Mutating a minibinder against Immunity protein 10

The target was Immunity protein 10 from Gammaproteobacteria.

Target sequence: MGKLNVGQQAEIYQEITMNYCFDATHIFTQDDGYMVMIGFADDEFEPTKFVILQKAHEYDDQDKQMGMDKIHIQIEDESRSKYGGIDSIQVSEGSIKVSLSDDTKSALSIDGDIEVVVPAEHPAFEEVKFELKKICEVEQIPFSG

Starting binder sequence: MRELSLTDREISKALFRINFAGGRGDLEEAIELLREFFEEIAEEDPEYLDLAEEALDEPDPEEAYRRGIRIFNAYIRRRRRQ

Predicted complex (target, then binder):
């Protein structure tokens, strides 16, 4: 062996980007006059996957100083959350997709976007769509549906 | 800074359950969940027992819920600032 083989083999690396996806069998919208909230979960009592969107109707100076003057998105755990960083929301028949910036995907510790499966006949579907549209208009988030 | 009594996961589950009950109009359940929550964080800050009692013992359930959820949401936002 007169020449060193550096041991360079082209490794075929396949990366699969997985959306955070679940069947949203439990859904709520709520507005207490100060905060608007929309939640999606795969179970009522022991959810394994869930998403909560929160927005204050008004932001004060402390909110602005802390960067909390935007819609808040979280999954499962308060450490998996972020203010802002939603690129768009798409409501389709039977699903809602929340497209996220890379920084937001990192903050939520997920590889892809959020996609919740919501049957069109779900009693809350039209209300959720209406509330999402309103929030997106105020937050200047592109909305389709 | 006081030592936190609940984990981030426990906070998120409470946030979902309380708002789910309140959002569907099940105010008795929502108030019970809020009371349980305030008892848990009272280990972190005992003033939450006094705040909870003042809010949640209101005889009108809609008003009790409204007051309780505002204290709850203020705690959540305060925690996020830390």
């Amino acid at each position: 062996m007169g020449k060193l083989n550096v041991g360079q083999q082209a490794e075929i690396y396949q990366e699969i980007t997985m959306n955070y996806c679940f069947d949203a069998t439990h859904i709520f919208t709520q507005d207490d006059g100060y905060m608007v909230m929309i939640g999606f979960a795969d179970d009522e009592f022991e959810p394994t996957k869930f998403v909560i969107l929160q927005k204050a109707h008004e932001y004060d100076d402390q909110d602005k100083q802390m960067g909390m003057d935007k819609i808040h998105i979280q999954i499962e755990d308060e450490s998996r959350s972020k203010y802002g960083g939603i690129d768009s929301i798409q409501v389709s028949e039977g699903s809602i997709k929340v497209s996220l910036s890379d920084d937001t995907k990192s903050a939520l510790s997920i590889d892809g976007d959020i996609e919740v499966v919501v049957p069109a006949e779900h009693p809350a579907f039209e209300e959720v769509k209406f509330e999402l549209k309103k929030i997106c208009e105020v937050e200047q988030i592109p909305f389709s549906g | 800074m006081r030592e936190l009594s609940l984990t981030d996961r426990e906070i998120s589950k409470a946030l979902f359950r309380i708002n789910f009950a309140g959002g569907r109009g099940d105010l008795e359940e929502a108030i019970e969940l809020l009371r349980e929550f305030f008892e848990e964080i009272a280990e972190e800050d005992p003033e939450y027992l006094d705040l909870a009692e003042e809010a949640l013992d209101e005889p009108d359930p809609e008003e009790a819920y409204r007051r309780g959820i505002r204290i709850f949401n203020a705690y959540i936002r305060r925690r996020r600032r830390q």

Every structure and binding effect here is a computed guess, presumably a sensible one, and none was measured.

R70M made no appreciable difference in silico. On binder helix 4, R70 had hydrogen bonded to the target's Y34 and rested against it, whereas methionine only grazed it. The bond may have been dispensable, or contacts gained elsewhere may have compensated. The starting design remained the incumbent.

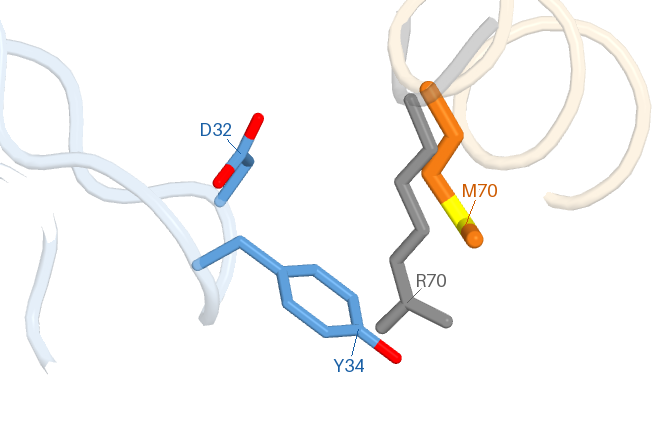
R70M near target D32 and Y34, with the old side chain in gray, the new one in orange and target residues in blue. The close-ups each come from a single predicted structure, whose polar contacts are dashed; the discussion ignores those that don't recur across predictions.

S12D was predicted to weaken binding. S12, on binder helix 1, lay against target F50 and D77 and hydrogen bonded to Q74 and the backbone of E78. Aspartate kept only the F50 and Q74 contacts, and the binder's nearby D8, R9 and I11 also lost interactions. A carboxylate was probably unwelcome beside the target's acidic loop, E76 to E78.

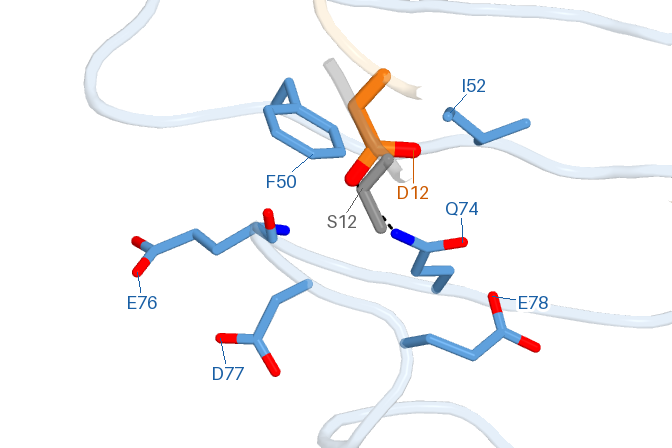
S12D among target F50, Q74, D77 and E78.

F20D, further along helix 1, performed about as well as the incumbent in silico. The phenyl ring had touched target H26, I27, F28 and E44. Aspartate reached only H26 and F28, and binder salt bridges to target E44 and E46 disappeared, but a new hydrogen bond to H26 may have offset the losses.

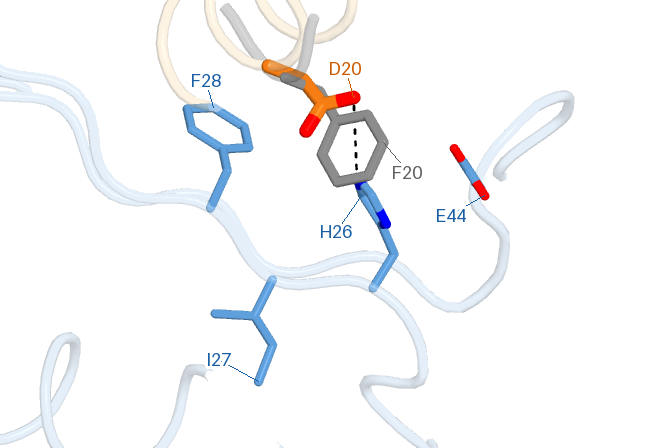
F20D beside target H26, I27, F28 and E44.

With I69L the modelled interface improved, and this mutant became the incumbent. Both isomers sat on helix 4 against the target's D32, so the contacts did not explain the gain. Leucine's greater helix propensity is one possible reason.

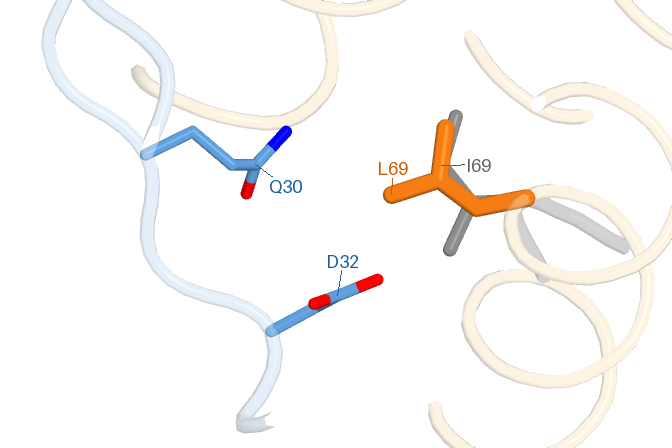
I69L next to target Q30 and D32.

R9E underperformed the I69L incumbent in silico. From helix 1, arginine had formed a salt bridge with target E76 and a hydrogen bond to the backbone of P47. Glutamate made neither and merely brushed target D77, so the charge reversal probably traded attraction for repulsion.

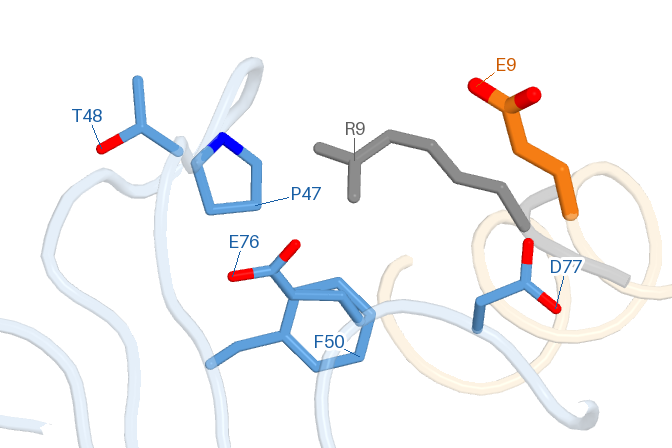
R9E with target P47, E76 and D77.

F20Y was predicted to strengthen binding and was carried forward alongside I69L. Tyrosine met the same target residues as phenylalanine, H26, I27, F28 and E44, with no hydrogen bond of its own. A ring with a polar tip may suit this partly polar patch. Across the interface, the binder's R77 and R81 gained salt bridges to target D60 while its R80 lost some contacts, leaving the source of the gain uncertain.

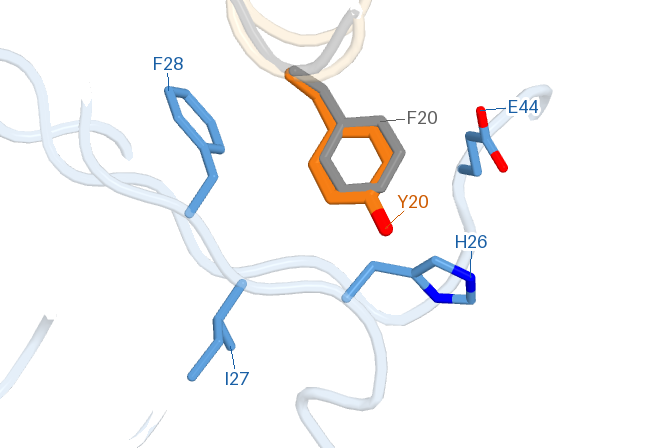
F20Y against target H26, I27, F28 and E44.

R80I was predicted to destabilize the complex severely relative to I69L/F20Y. On helix 4, R80 had hydrogen bonded to target Q54, leaned on H72 and paired with the charge of E78. Isoleucine touched only target Y83. This site appears to need reach and polar groups that a short, branched hydrocarbon cannot supply.

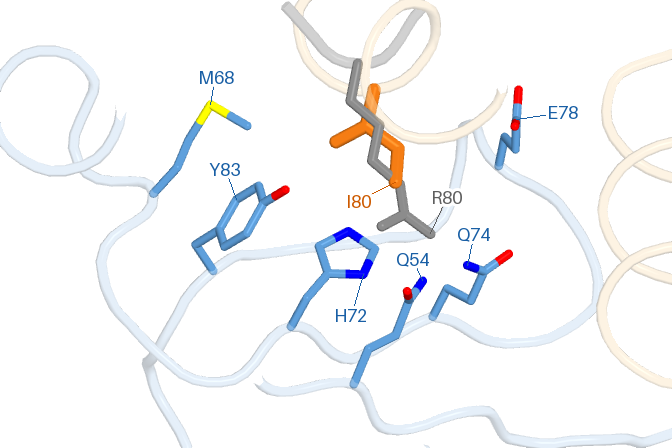
R80I among target Q54, H72, E78 and Y83.

M1L left predicted binding essentially unchanged. Neither side chain made a lasting contact with the target from the binder's N-terminal loop, which fits a neutral result.

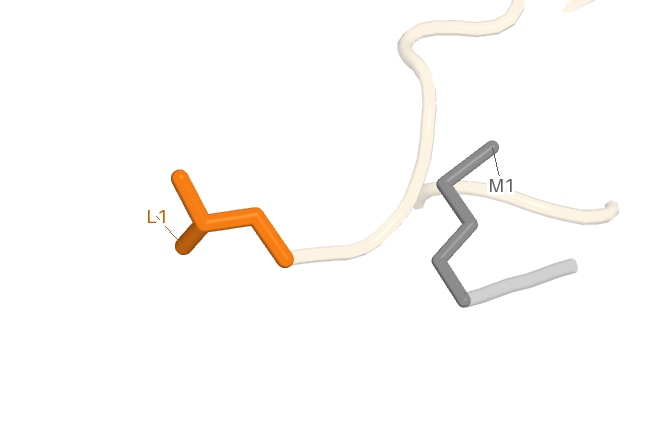
M1L, with the old binder overlaid on the new pose and no target residue near enough to draw.

R70V tied roughly with the incumbent in silico. Valine gave up the hydrogen bond to target Y34 but still lay against that residue. Taken with R70M, this suggested that the bond contributed little.

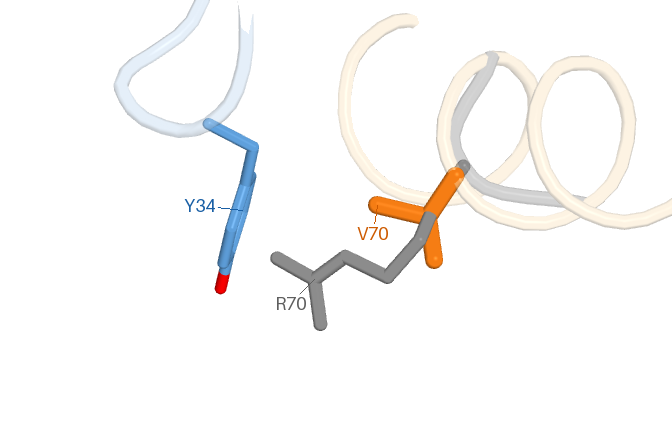
R70V beside target Y34.

With E29R, on binder helix 2, the modelled interface neither improved nor deteriorated. Glutamate had no consistent target contact in the incumbent, and arginine reached the target's loop residue F45. An extra touch at the periphery apparently counted for little, even with positive charge introduced near an acidic loop.

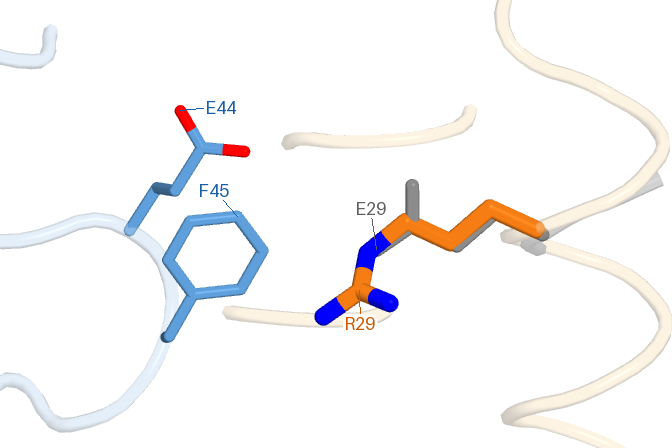
E29R near target E44 and F45.

R81K had no clear effect on predicted binding. At the end of helix 4, lysine preserved arginine's salt bridge to target D63, its hydrogen bond to Q62 and its packing against Q62, M66 and M68. It dropped the bridge to D60, but a long aliphatic stem with a positive tip seemed sufficient.

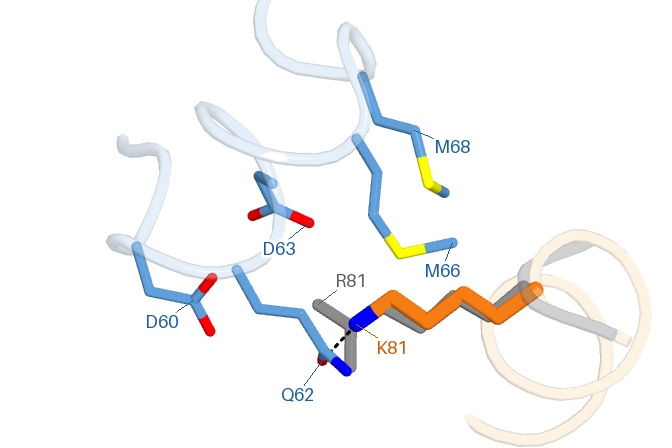
R81K with target D60, Q62, D63, M66 and M68.

R81P made the modelled interface deteriorate. Proline kept none of arginine's contacts with the target's D60 to M68 stretch, and the binder's R77 lost its bridge to D60 as well. Since lysine had been tolerated, lost reach and charge were the likely causes, perhaps aggravated by proline's poor fit in a helix.

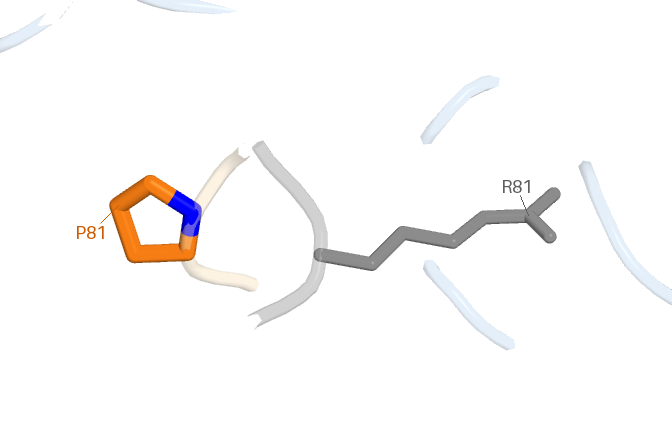
R81P, with the old binder superimposed on the new pose and no target residue close enough to show.

S12E underperformed by a wide margin in silico. Glutamate pressed against target F50, Q74 and D77 but made neither of serine's hydrogen bonds, and the backbone bond between binder D8 and target E78 broke, as it had with S12D. The longer acid probably added crowding to charge repulsion.

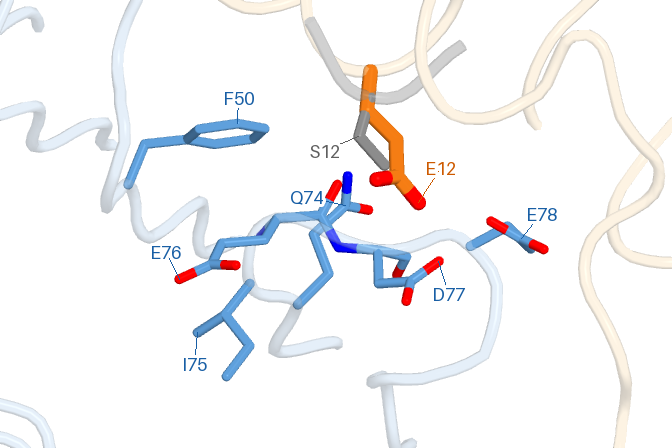
S12E amid target F50, Q74, E76, D77 and E78.

S12R was predicted to weaken binding sharply. Arginine contacted target F50, E76 and D77 and hydrogen bonded to the E76 backbone, yet serine's bonds to Q74 and E78 vanished, along with the backbone bond from binder D8. With both charges now disfavored, size and hydrogen bonding geometry looked more important here than electrostatics alone.

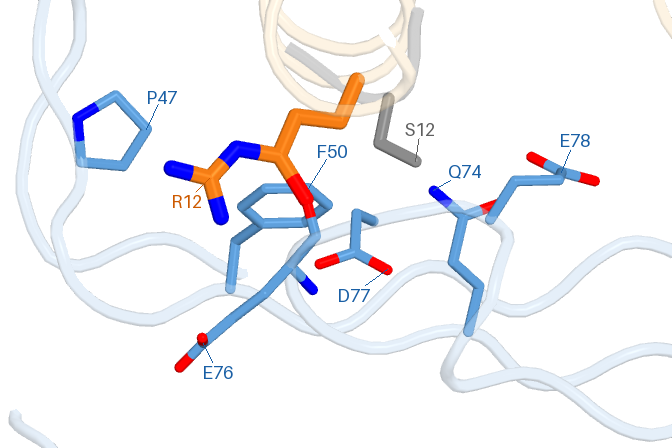
S12R with target F50, Q74, E76, D77 and E78.

D8L, on helix 1, was predicted to destabilize the complex. Aspartate had sat close to the like charge of target D77, but it also contacted E78 and S79 and shared that backbone hydrogen bond with E78. Leucine lay against D77 and S79 without the bond, and the binder's I11 came off E78 too. Disturbing this fit apparently cost more than relieving the repulsion could repay.

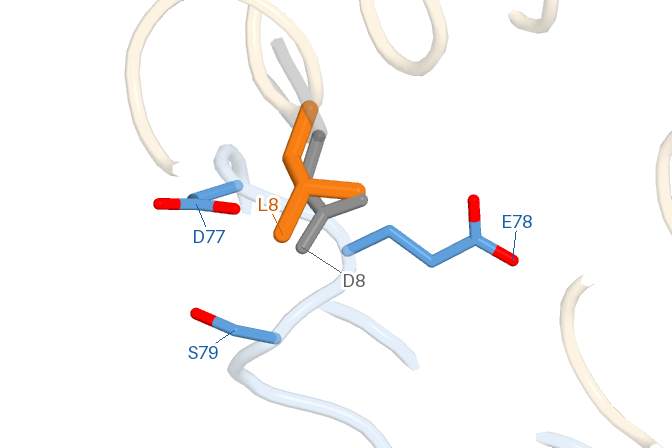
D8L alongside target D77, E78 and S79.

F16K fell far below the incumbent in silico. From helix 1, phenylalanine had covered a largely nonpolar patch on the target's strands, made of F28, G39, F40, A41, F50 and I52. The mutant could not be placed reliably on the target, so its contacts are unknown. Replacing the ring with a charge that is costly to bury probably removed the hydrophobic anchor.

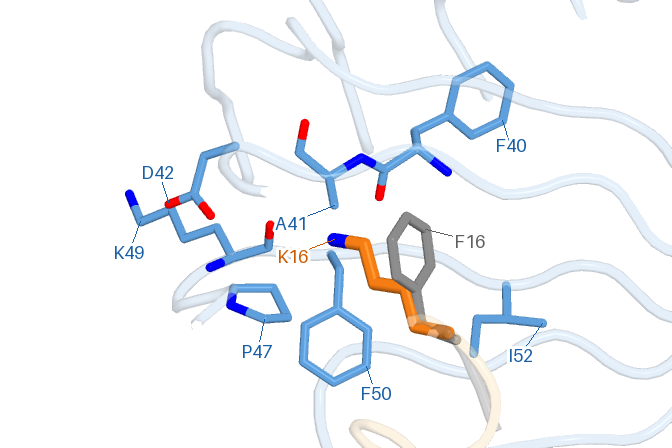
F16K overlaid on the earlier design's pose, near target F40, A41, F50 and I52.

R9E, now in the I69L/F20Y background, was again predicted to weaken binding. Arginine's salt bridge to target E76 and its backbone hydrogen bond, here to T48, gave way to glancing contacts with E76 and D77. The repeat supported a preference for positive over negative charge at this position.

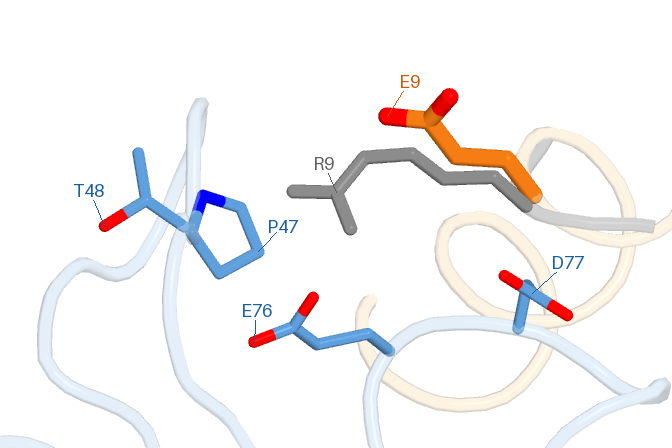
R9E near target T48, E76 and D77.

With S12H the modelled interface deteriorated greatly. Histidine retained serine's neighbors, target F50 and D77, and even hydrogen bonded to Q74 and E78, so its own contacts did not explain the drop. However, binder F16 lost touch with target F50, and binder N19 lost its hydrogen bond to target Q30. The bulkier ring may have shifted helix 1, consistent with every larger residue tried here underperforming serine.

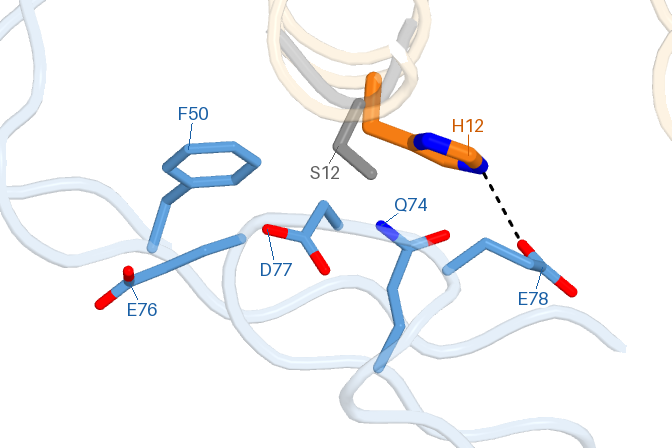
S12H surrounded by target F50, Q74, D77 and E78.

The best design overall was I69L/F20Y, which far outperformed the starting binder in silico and had a confidently predicted interface.

Final binder sequence: MRELSLTDREISKALFRINYAGGRGDLEEAIELLREFFEEIAEEDPEYLDLAEEALDEPDPEEAYRRGLRIFNAYIRRRRRQ

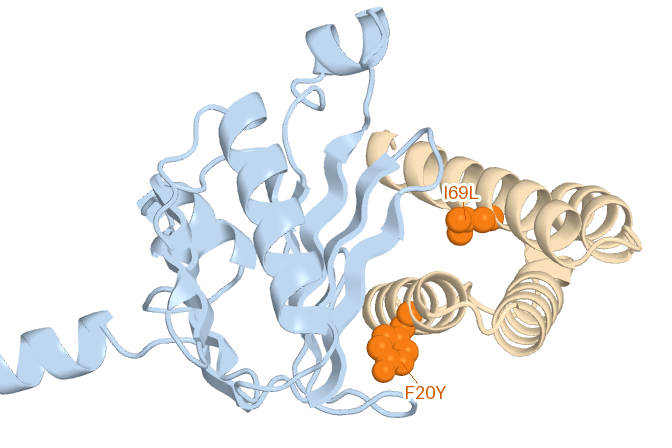
The final complex, with the target in pale blue, the binder in pale orange and the I69L/F20Y side chains as orange spheres.

The predictions favored a binder that held this target through helices 1 and 4. On helix 1, they favored aromatic F16 on the target's nonpolar strand surface, flanked by binder L15 and N19, which were never varied. They also favored small, hydrogen bonding S12 beside target Q74 and E78, positive R9 opposite target E76, and D8 with its backbone bonded to target E78. Tyrosine did best at binder position 20, although a ring was not essential there.

On helix 4, the predictions favored leucine at 69, arginine at 80 to reach target Q54 and E78, and either arginine or lysine at 81 to meet target Q62, D63, M66 and M68. Binder positions 1, 29 and 70 tolerated the mutations tried. The changes to avoid for predicted binding were a side chain larger than serine at 12, whatever its charge, lysine at 16, an acid at 9, leucine at 8, and the loss of a long positive side chain at 80 or 81.